Q: What surface does this 63-residue minibinder cover on its target, a TetR family transcriptional regulator from Hyphomicrobiales?

The target is: MPKSRTADKLDEKIRARNMRIILDVATDVFSRKGFDGTRIAEIAELAGLPKANIYYYFASKEEVYSAIIANLIAGWDDALSSLRADREPAEALRDYVKVKLEYTRNYPRESRLFASEIIQGARFLSEKDRAHMRLATDRHAAILEQWMSEGRMAIINPRHFFIILWAATQFYSDFEPLACDALNTGKLTPADFNIAADTIVRTVLAGVMPPNRHTG

The starting binder is: SKKYYNQFKSYFEKGGDGFPVFFLFMKLIKNTKDKKEREKIDDEFMEFLKENPPDHVKDRKED

Computed backbone of the complex, before any changes:
Amino acid sequence: MPKSRTADKLDEKIRARNMRIILDVATDVFSRKGFDGTRIAEIAELAGLPKANIYYYFASKEEVYSAIIANLIAGWDDALSSLRADREPAEALRDYVKVKLEYTRNYPRESRLFASEIIQGARFLSEKDRAHMRLATDRHAAILEQWMSEGRMAIINPRHFFIILWAATQFYSDFEPLACDALNTGKLTPADFNIAADTIVRTVLAGVMPPNRHTG
Amino acid sequence: SKKYYNQFKSYFEKGGDGFPVFFLFMKLIKNTKDKKEREKIDDEFMEFLKENPPDHVKDRKED
Repeated sequence: MPKSRTADKLDEKIRARNMRIILDVATDVFSRKGFDGTRIAEIAELAGLPKANIYYYFASKEEVYSAIIANLIAGWDDALSSLRADREPAEALRDYVKVKLEYTRNYPRESRLFASEIIQGARFLSEKDRAHMRLATDRHAAILEQWMSEGRMAIINPRHFFIILWAATQFYSDFEPLACDALNTGKLTPADFNIAADTIVRTVLAGVMPPNRHTG
Repeated sequence: SKKYYNQFKSYFEKGGDGFPVFFLFMKLIKNTKDKKEREKIDDEFMEFLKENPPDHVKDRKED
């Protein structure tokens, strides 16, 4: 008898919503205090929830932290989905850079938290997340290799190419004060991100488009 | 001394599902004015959760 399917779906929606609220508050606290300086009690207080409410959703501080990282990685996977073998390389790369910069603009705290974790030796980045990112890189490097073999993209090391794209797109959040200084502004605006996207794309395409195909 | 923990455990054993126990916890918190008593409810639910992890927490650990 399928007696609780509607209730089960409602329970899942309530759980997902509450987890998002907790993760948003936790991201803010972790960003300010780092992992070691963060206490679940502070997250609970700022979220307006009892401590046990957080423990209902997450077994530990480590699990809360890992969930934030996992959500960022999922967003990066979304950007990588722009890179499909059946697309024109210029169009696909343009979309990839644009989506990556949208995540940079909309989730700068999460990006900085990840960058800080990596700089500190990736103490709490799980082997599962590391393997996932490695496999995603492998999969999309193969797409670039296919474009190169078809003469649609210049021959270049695809892994070093991705590192350039990651560095260029993520700089705007991970080193925001330096980006602001370089642009003579106190704050990065949506217009700044549009210019960044255009600049990165034009630079990257100039390096990898076949020279006998004049841009039109 | 573990008044609330025993309530959570009894309710859990009748239902076999952690989500209704979670709503019992929230109801107790909402209906308790005294701060120290709310902290006791909170602490005892944390103890309950450590010993009886919810299915959605257990399912994530299998990944």

A: It covers a mostly helical patch around target Pro50, Ala52, Asn53, Tyr55, Tyr56 and Tyr57, extending to Ile14. All structures and effects here come from prediction, so real binding may differ. Each trial alters the template, meaning the best design so far.

Q: Does the replacement F23L improve binding over the start?

A: Yes, predicted binding improves, and F23L enters the template. Neither phenylalanine nor leucine at this spot in the binder's second helix touches the target steadily, so the contacts don't explain the gain.

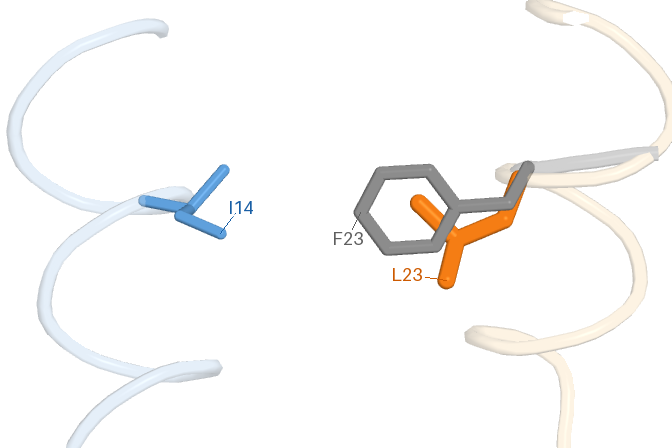
F23L near target Ile14, with the old side chain gray, the new one orange and the target's residue blue. In every panel, a dashed line is a polar contact in that particular model; the text counts only contacts that most of the models share.

Q: What follows from D42E with P54E?

A: Decline, predicted to be large. Asp42, in the binder's third helix, hydrogen-bonds to the backbone of target Lys51 and Ala52, while binder loop residue Pro54 rests on target Tyr56. The variant cannot be placed reliably. Glutamate may be too long for those bonds, or losing proline may loosen the loop.

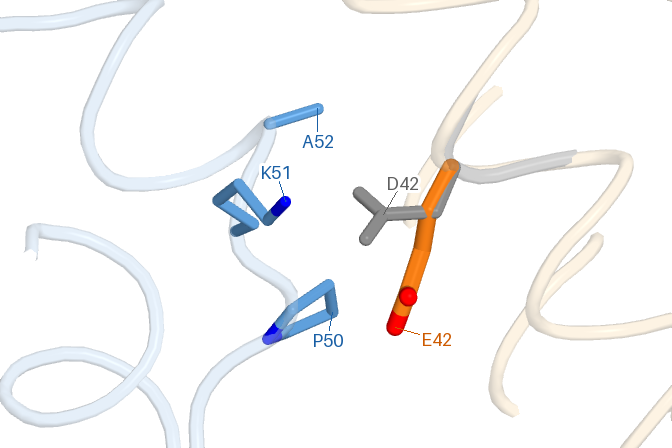
D42E laid onto the earlier pose, beside target Pro50, Lys51 and Ala52.

Q: Does binding go down after F45A with P54Y?

A: Yes, predicted binding drops sharply, with no dependable bound arrangement. Alanine probably leaves a gap where binder Phe45 meets target Ala52, and tyrosine may fit poorly in proline's place against target Tyr56.

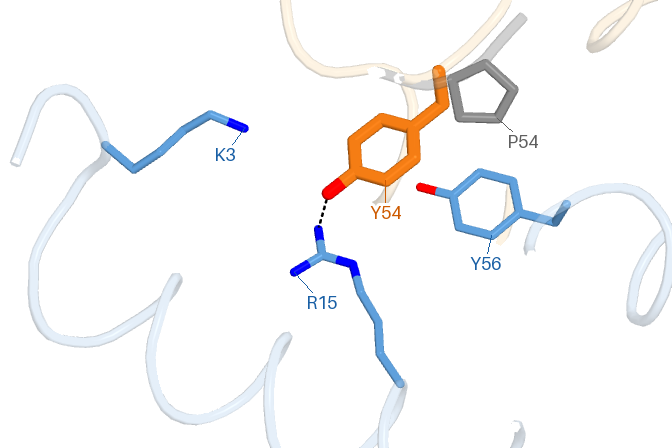
P54Y with target Lys3, Arg15 and Tyr56.

Q: Does F22Y with M26L improve on the template?

A: No, predicted binding declines. Binder Phe22 lies against target Asn53, Tyr56 and Tyr57. Tyrosine keeps those contacts and adds hydrogen bonds to target Asn18, Asn53 and Tyr57, while binder residue 26 only grazes Asn53 either way. The new bonds may not repay the cost of taking a hydroxyl out of water, though leucine could also be responsible.

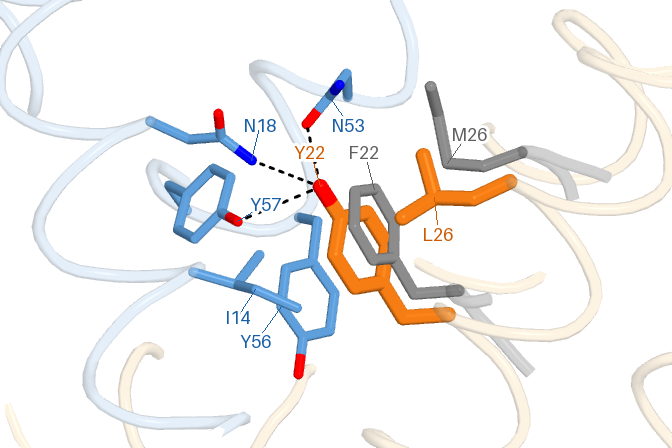
F22Y and M26L with target Asn18, Asn53, Tyr56 and Tyr57.

Q: What verdict describes F25N with H56Q?

A: Decline, and the predicted loss is severe, leaving the binder's placement uncertain. Binder Phe25 covers target Pro50, Ala52 and Asn53, and binder His56 touches target Arg15 and Tyr56. Small, polar asparagine is plausibly a poor substitute for the phenyl ring, although its effect is not isolated.

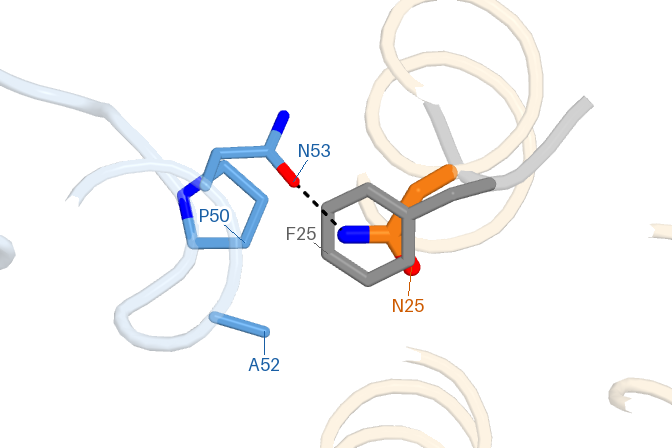
F25N with target Pro50, Ala52 and Asn53.

Q: Does binding fall with F19G and F45R?

A: Yes, it is expected to fall a long way, and no convincing complex emerges. Glycine removes the binder ring lying on target Asp11 and Ile14 and may weaken the second helix. Arginine brings a charge to where binder Phe45 meets the target's nonpolar Ala52.

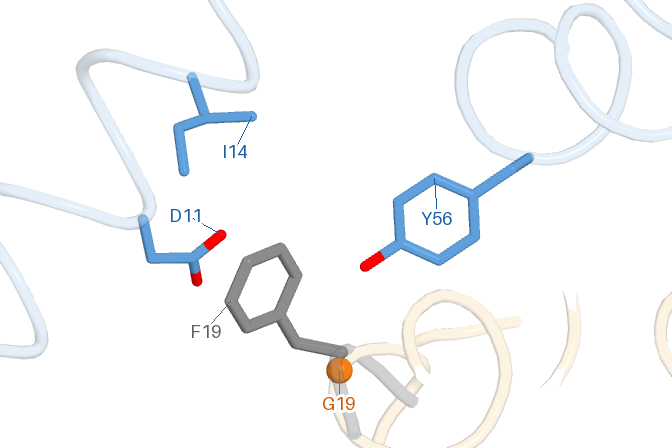
F19G laid onto the earlier pose, with target Asp11, Ile14 and Tyr56.

Q: Is F22Y with F25Y an improvement?

A: No, predicted binding is on a par, so the template stays. Both binder rings remain packed. Tyr22 hydrogen-bonds to target Asn53 and Tyr57, and Tyr25 to the backbone of target Ala52 and Asn53. Binder Asp42, however, loses its bonds to the target backbone, so gains and losses may cancel.

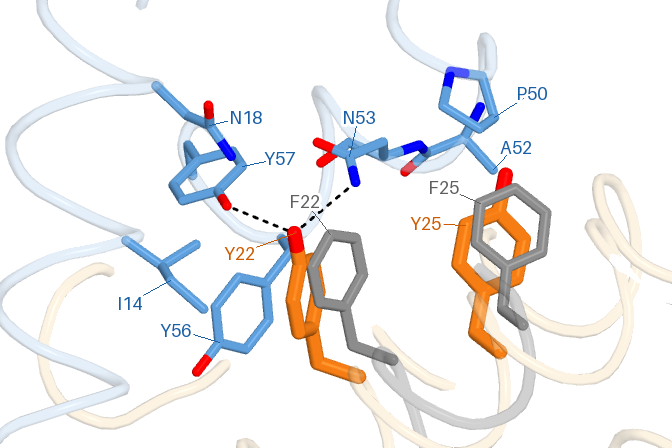
F22Y and F25Y with target Pro50, Ala52, Asn53 and Tyr57.

Q: What comes of D42W with F45Y?

A: Decline, a steep one in the prediction, with no trustworthy placement. Tryptophan cannot accept hydrogen bonds from the target backbone as binder Asp42 can, and both replacements may crowd target Ala52.

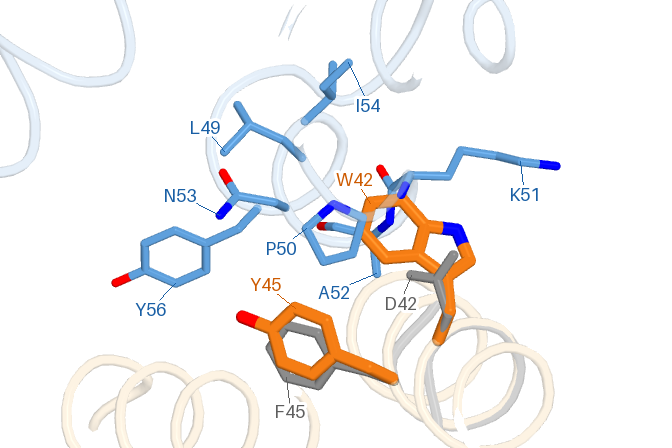
D42W and F45Y laid onto the earlier pose, with target Pro50, Lys51, Ala52 and Tyr56.

Q: Does F19Y with D42W lower binding?

A: Yes, computed binding is far lower, and the complex is again uncertain. The shared tryptophan is the natural suspect, but an added hydroxyl on binder residue 19, beside target Asp11 and Ile14, may contribute.

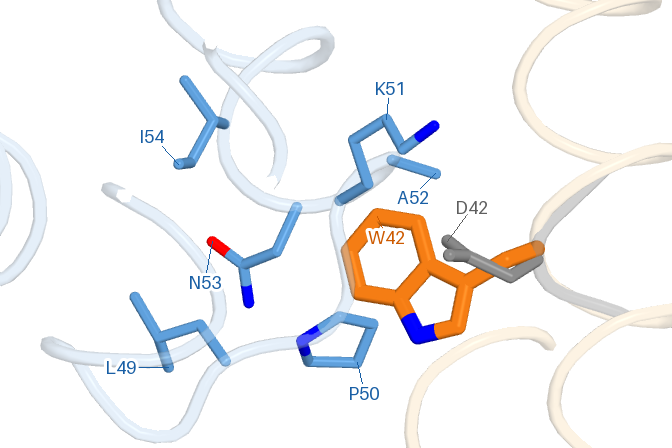
D42W laid onto the earlier pose, with target Pro50, Lys51, Ala52 and Asn53.

Q: Does R60M bind better than the template?

A: Yes, predicted binding improves greatly, and R60M is carried forward. In the binder's tail loop, Arg60 forms a salt bridge with target Glu63 and a hydrogen bond to the backbone of target Tyr57. Methionine instead lies against target Tyr55, and binder Lys61 gains a backbone-to-backbone hydrogen bond with target Ala59. Covering the aromatic ring and settling the tail apparently outweigh the lost polar contacts.

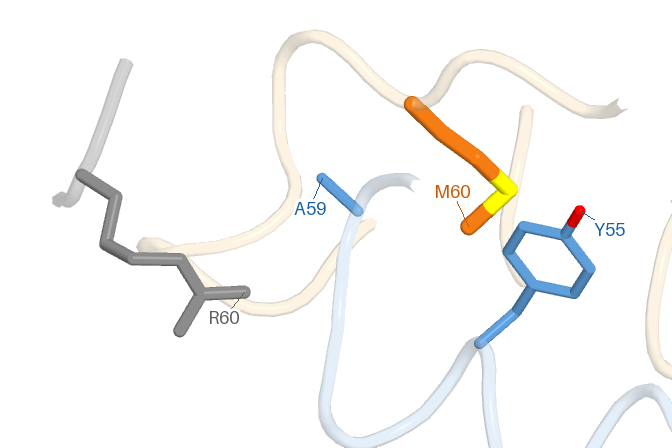
R60M with target Tyr55 and Ala59, the old binder laid onto the new pose.

Q: What effect does D59N have?

A: None to speak of is predicted, and it is not kept. Either side chain at this binder loop position only brushes target Ala59, so its charge seems unimportant. A new contact between binder Asp17 and target Lys3 brings no evident benefit.

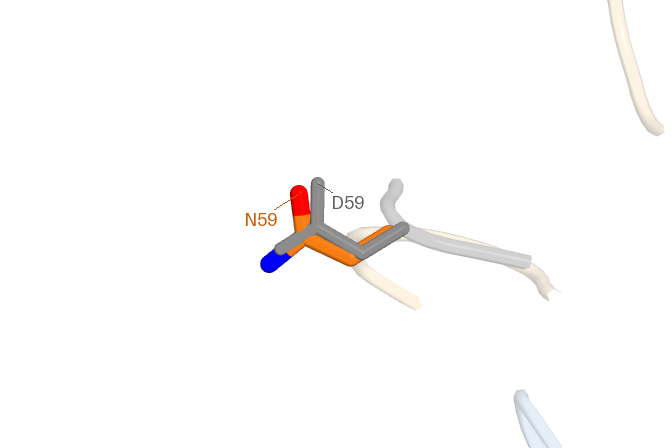
D59N, with no target residue close enough to draw.

Q: Does binding drop after F22Q with D59M?

A: Yes, modelled binding drops heavily, with no reliable pose. Glutamine removes the binder ring seated against target Asn53, Tyr56 and Tyr57. That seems a likelier cause than the change at peripheral residue 59, though the trial cannot separate them.

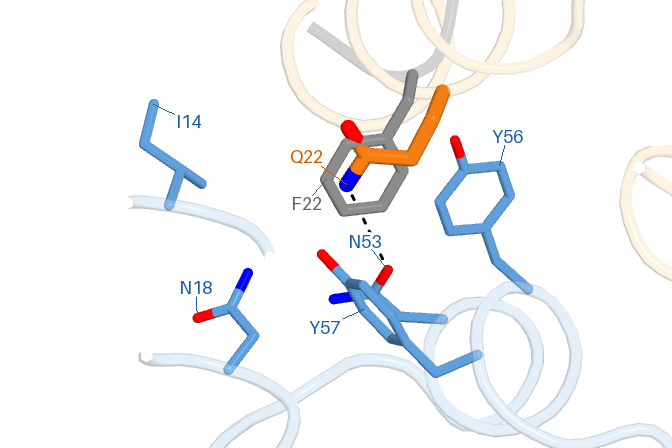
F22Q with target Asn53, Tyr56 and Tyr57.

Q: Does M46L with M60I improve binding?

A: Yes, predicted binding improves, and both join the template. In the binder's third helix, Met46 touches target Ala52 and Tyr55, whereas leucine touches only Tyr55. Binder Ile60 keeps methionine's contact with Tyr55 and adds target Ala59. Branched, less flexible side chains may settle around that ring more readily, but neither earns the credit alone.

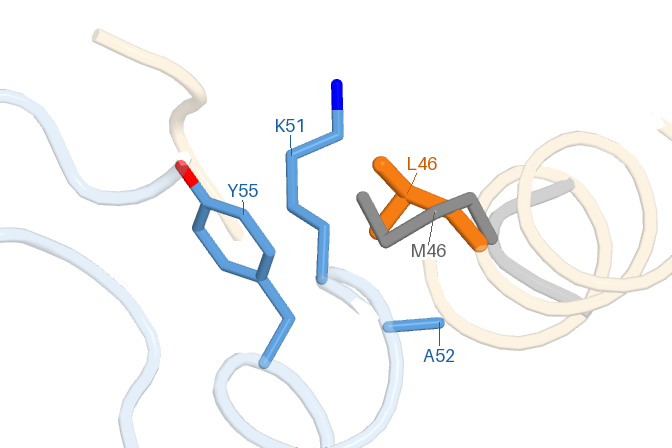
M46L with target Lys51, Ala52 and Tyr55.

Q: Which word sums up I29W with D42L?

A: Decline, by a wide predicted margin. Binder residue 29 meets target Pro50 as either isoleucine or tryptophan. Binder Leu42 also touches Pro50 but loses aspartate's hydrogen bonds to target Lys51 and Ala52. Leaving that backbone unpartnered is probably costly, and tryptophan's bulk may be too.

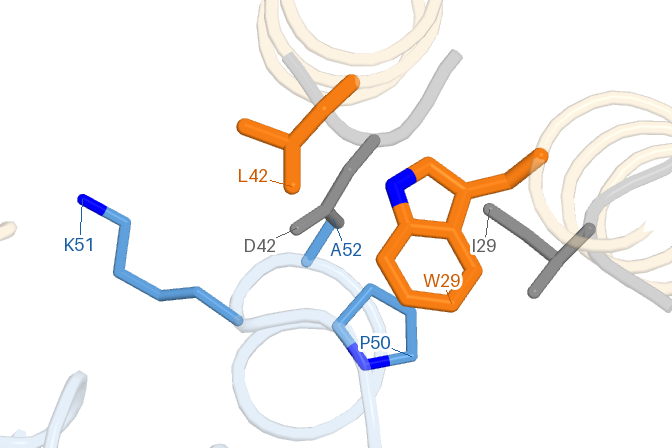
D42L and I29W with target Pro50, Lys51 and Ala52.

Q: Does binding go down with H56N?

A: No, predicted binding stays level, and the template is unchanged. Binder His56 touches and hydrogen-bonds to target Arg15 and Tyr56, whereas asparagine makes no lasting contact. Those loop interactions appear to add little.

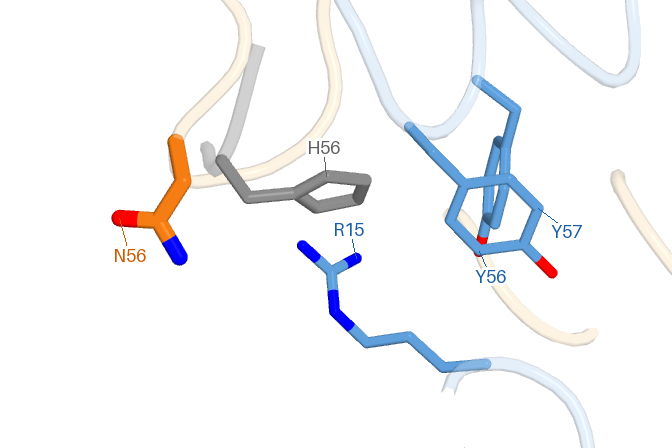
H56N with target Arg15, Tyr56 and Tyr57.

Q: Does I60V with E62R improve on the template?

A: No, predicted binding declines greatly. The shorter valine loses isoleucine's contacts with target Tyr55 and Ala59. Arginine forfeits binder Glu62's salt bridge to target Lys51, which it may repel, and its contact with Tyr55. Binder Lys61 and Asp63 also lose hydrogen bonds to the target, suggesting that the pair unseats the tail.

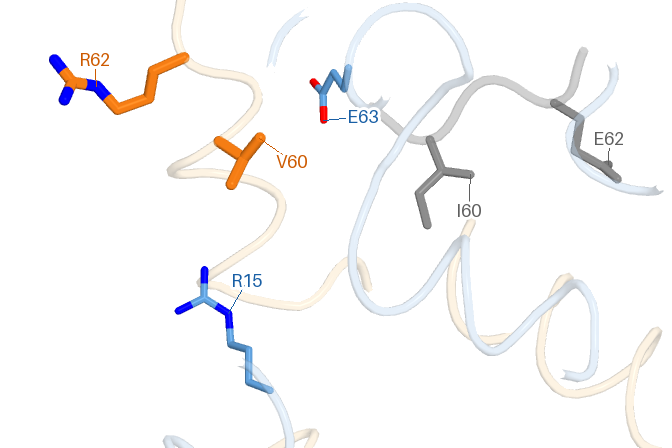
I60V and E62R with target Arg15 and Glu63, the old binder laid onto the new pose.

Q: Which design is best overall?

A: The one carrying F23L, M46L and R60I relative to the start. It is predicted to bind far better than the start, with a confidently modelled interface.

Its sequence is: SKKYYNQFKSYFEKGGDGFPVFLLFMKLIKNTKDKKEREKIDDEFLEFLKENPPDHVKDIKED

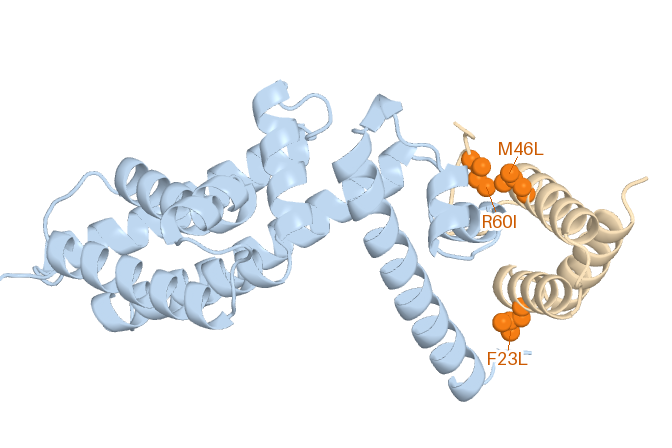
The final complex, with the target pale blue, the binder pale orange and side chains that differ from the start as orange spheres.

Q: What does this target want from a binder?

A: The predictions favor nonpolar side chains around target Tyr55, most clearly at binder position 60, with Ile60 and Leu46 the best pairing tried. They favor keeping aromatic rings at binder positions 19, 22, 25 and 45, against target Ile14 and the stretch from Pro50 to Tyr57. They also support a short hydrogen-bond acceptor, binder Asp42, facing the target backbone, with binder Pro54 on target Tyr56 and acidic Glu62 near target Lys51.

They disfavor swapping those rings for small or nonaromatic polar residues, enlarging residue 42, and shortening residue 60 while reversing the charge at 62, although all of this rests on paired replacements. Extra hydrogen bonds are no guarantee of better predicted binding.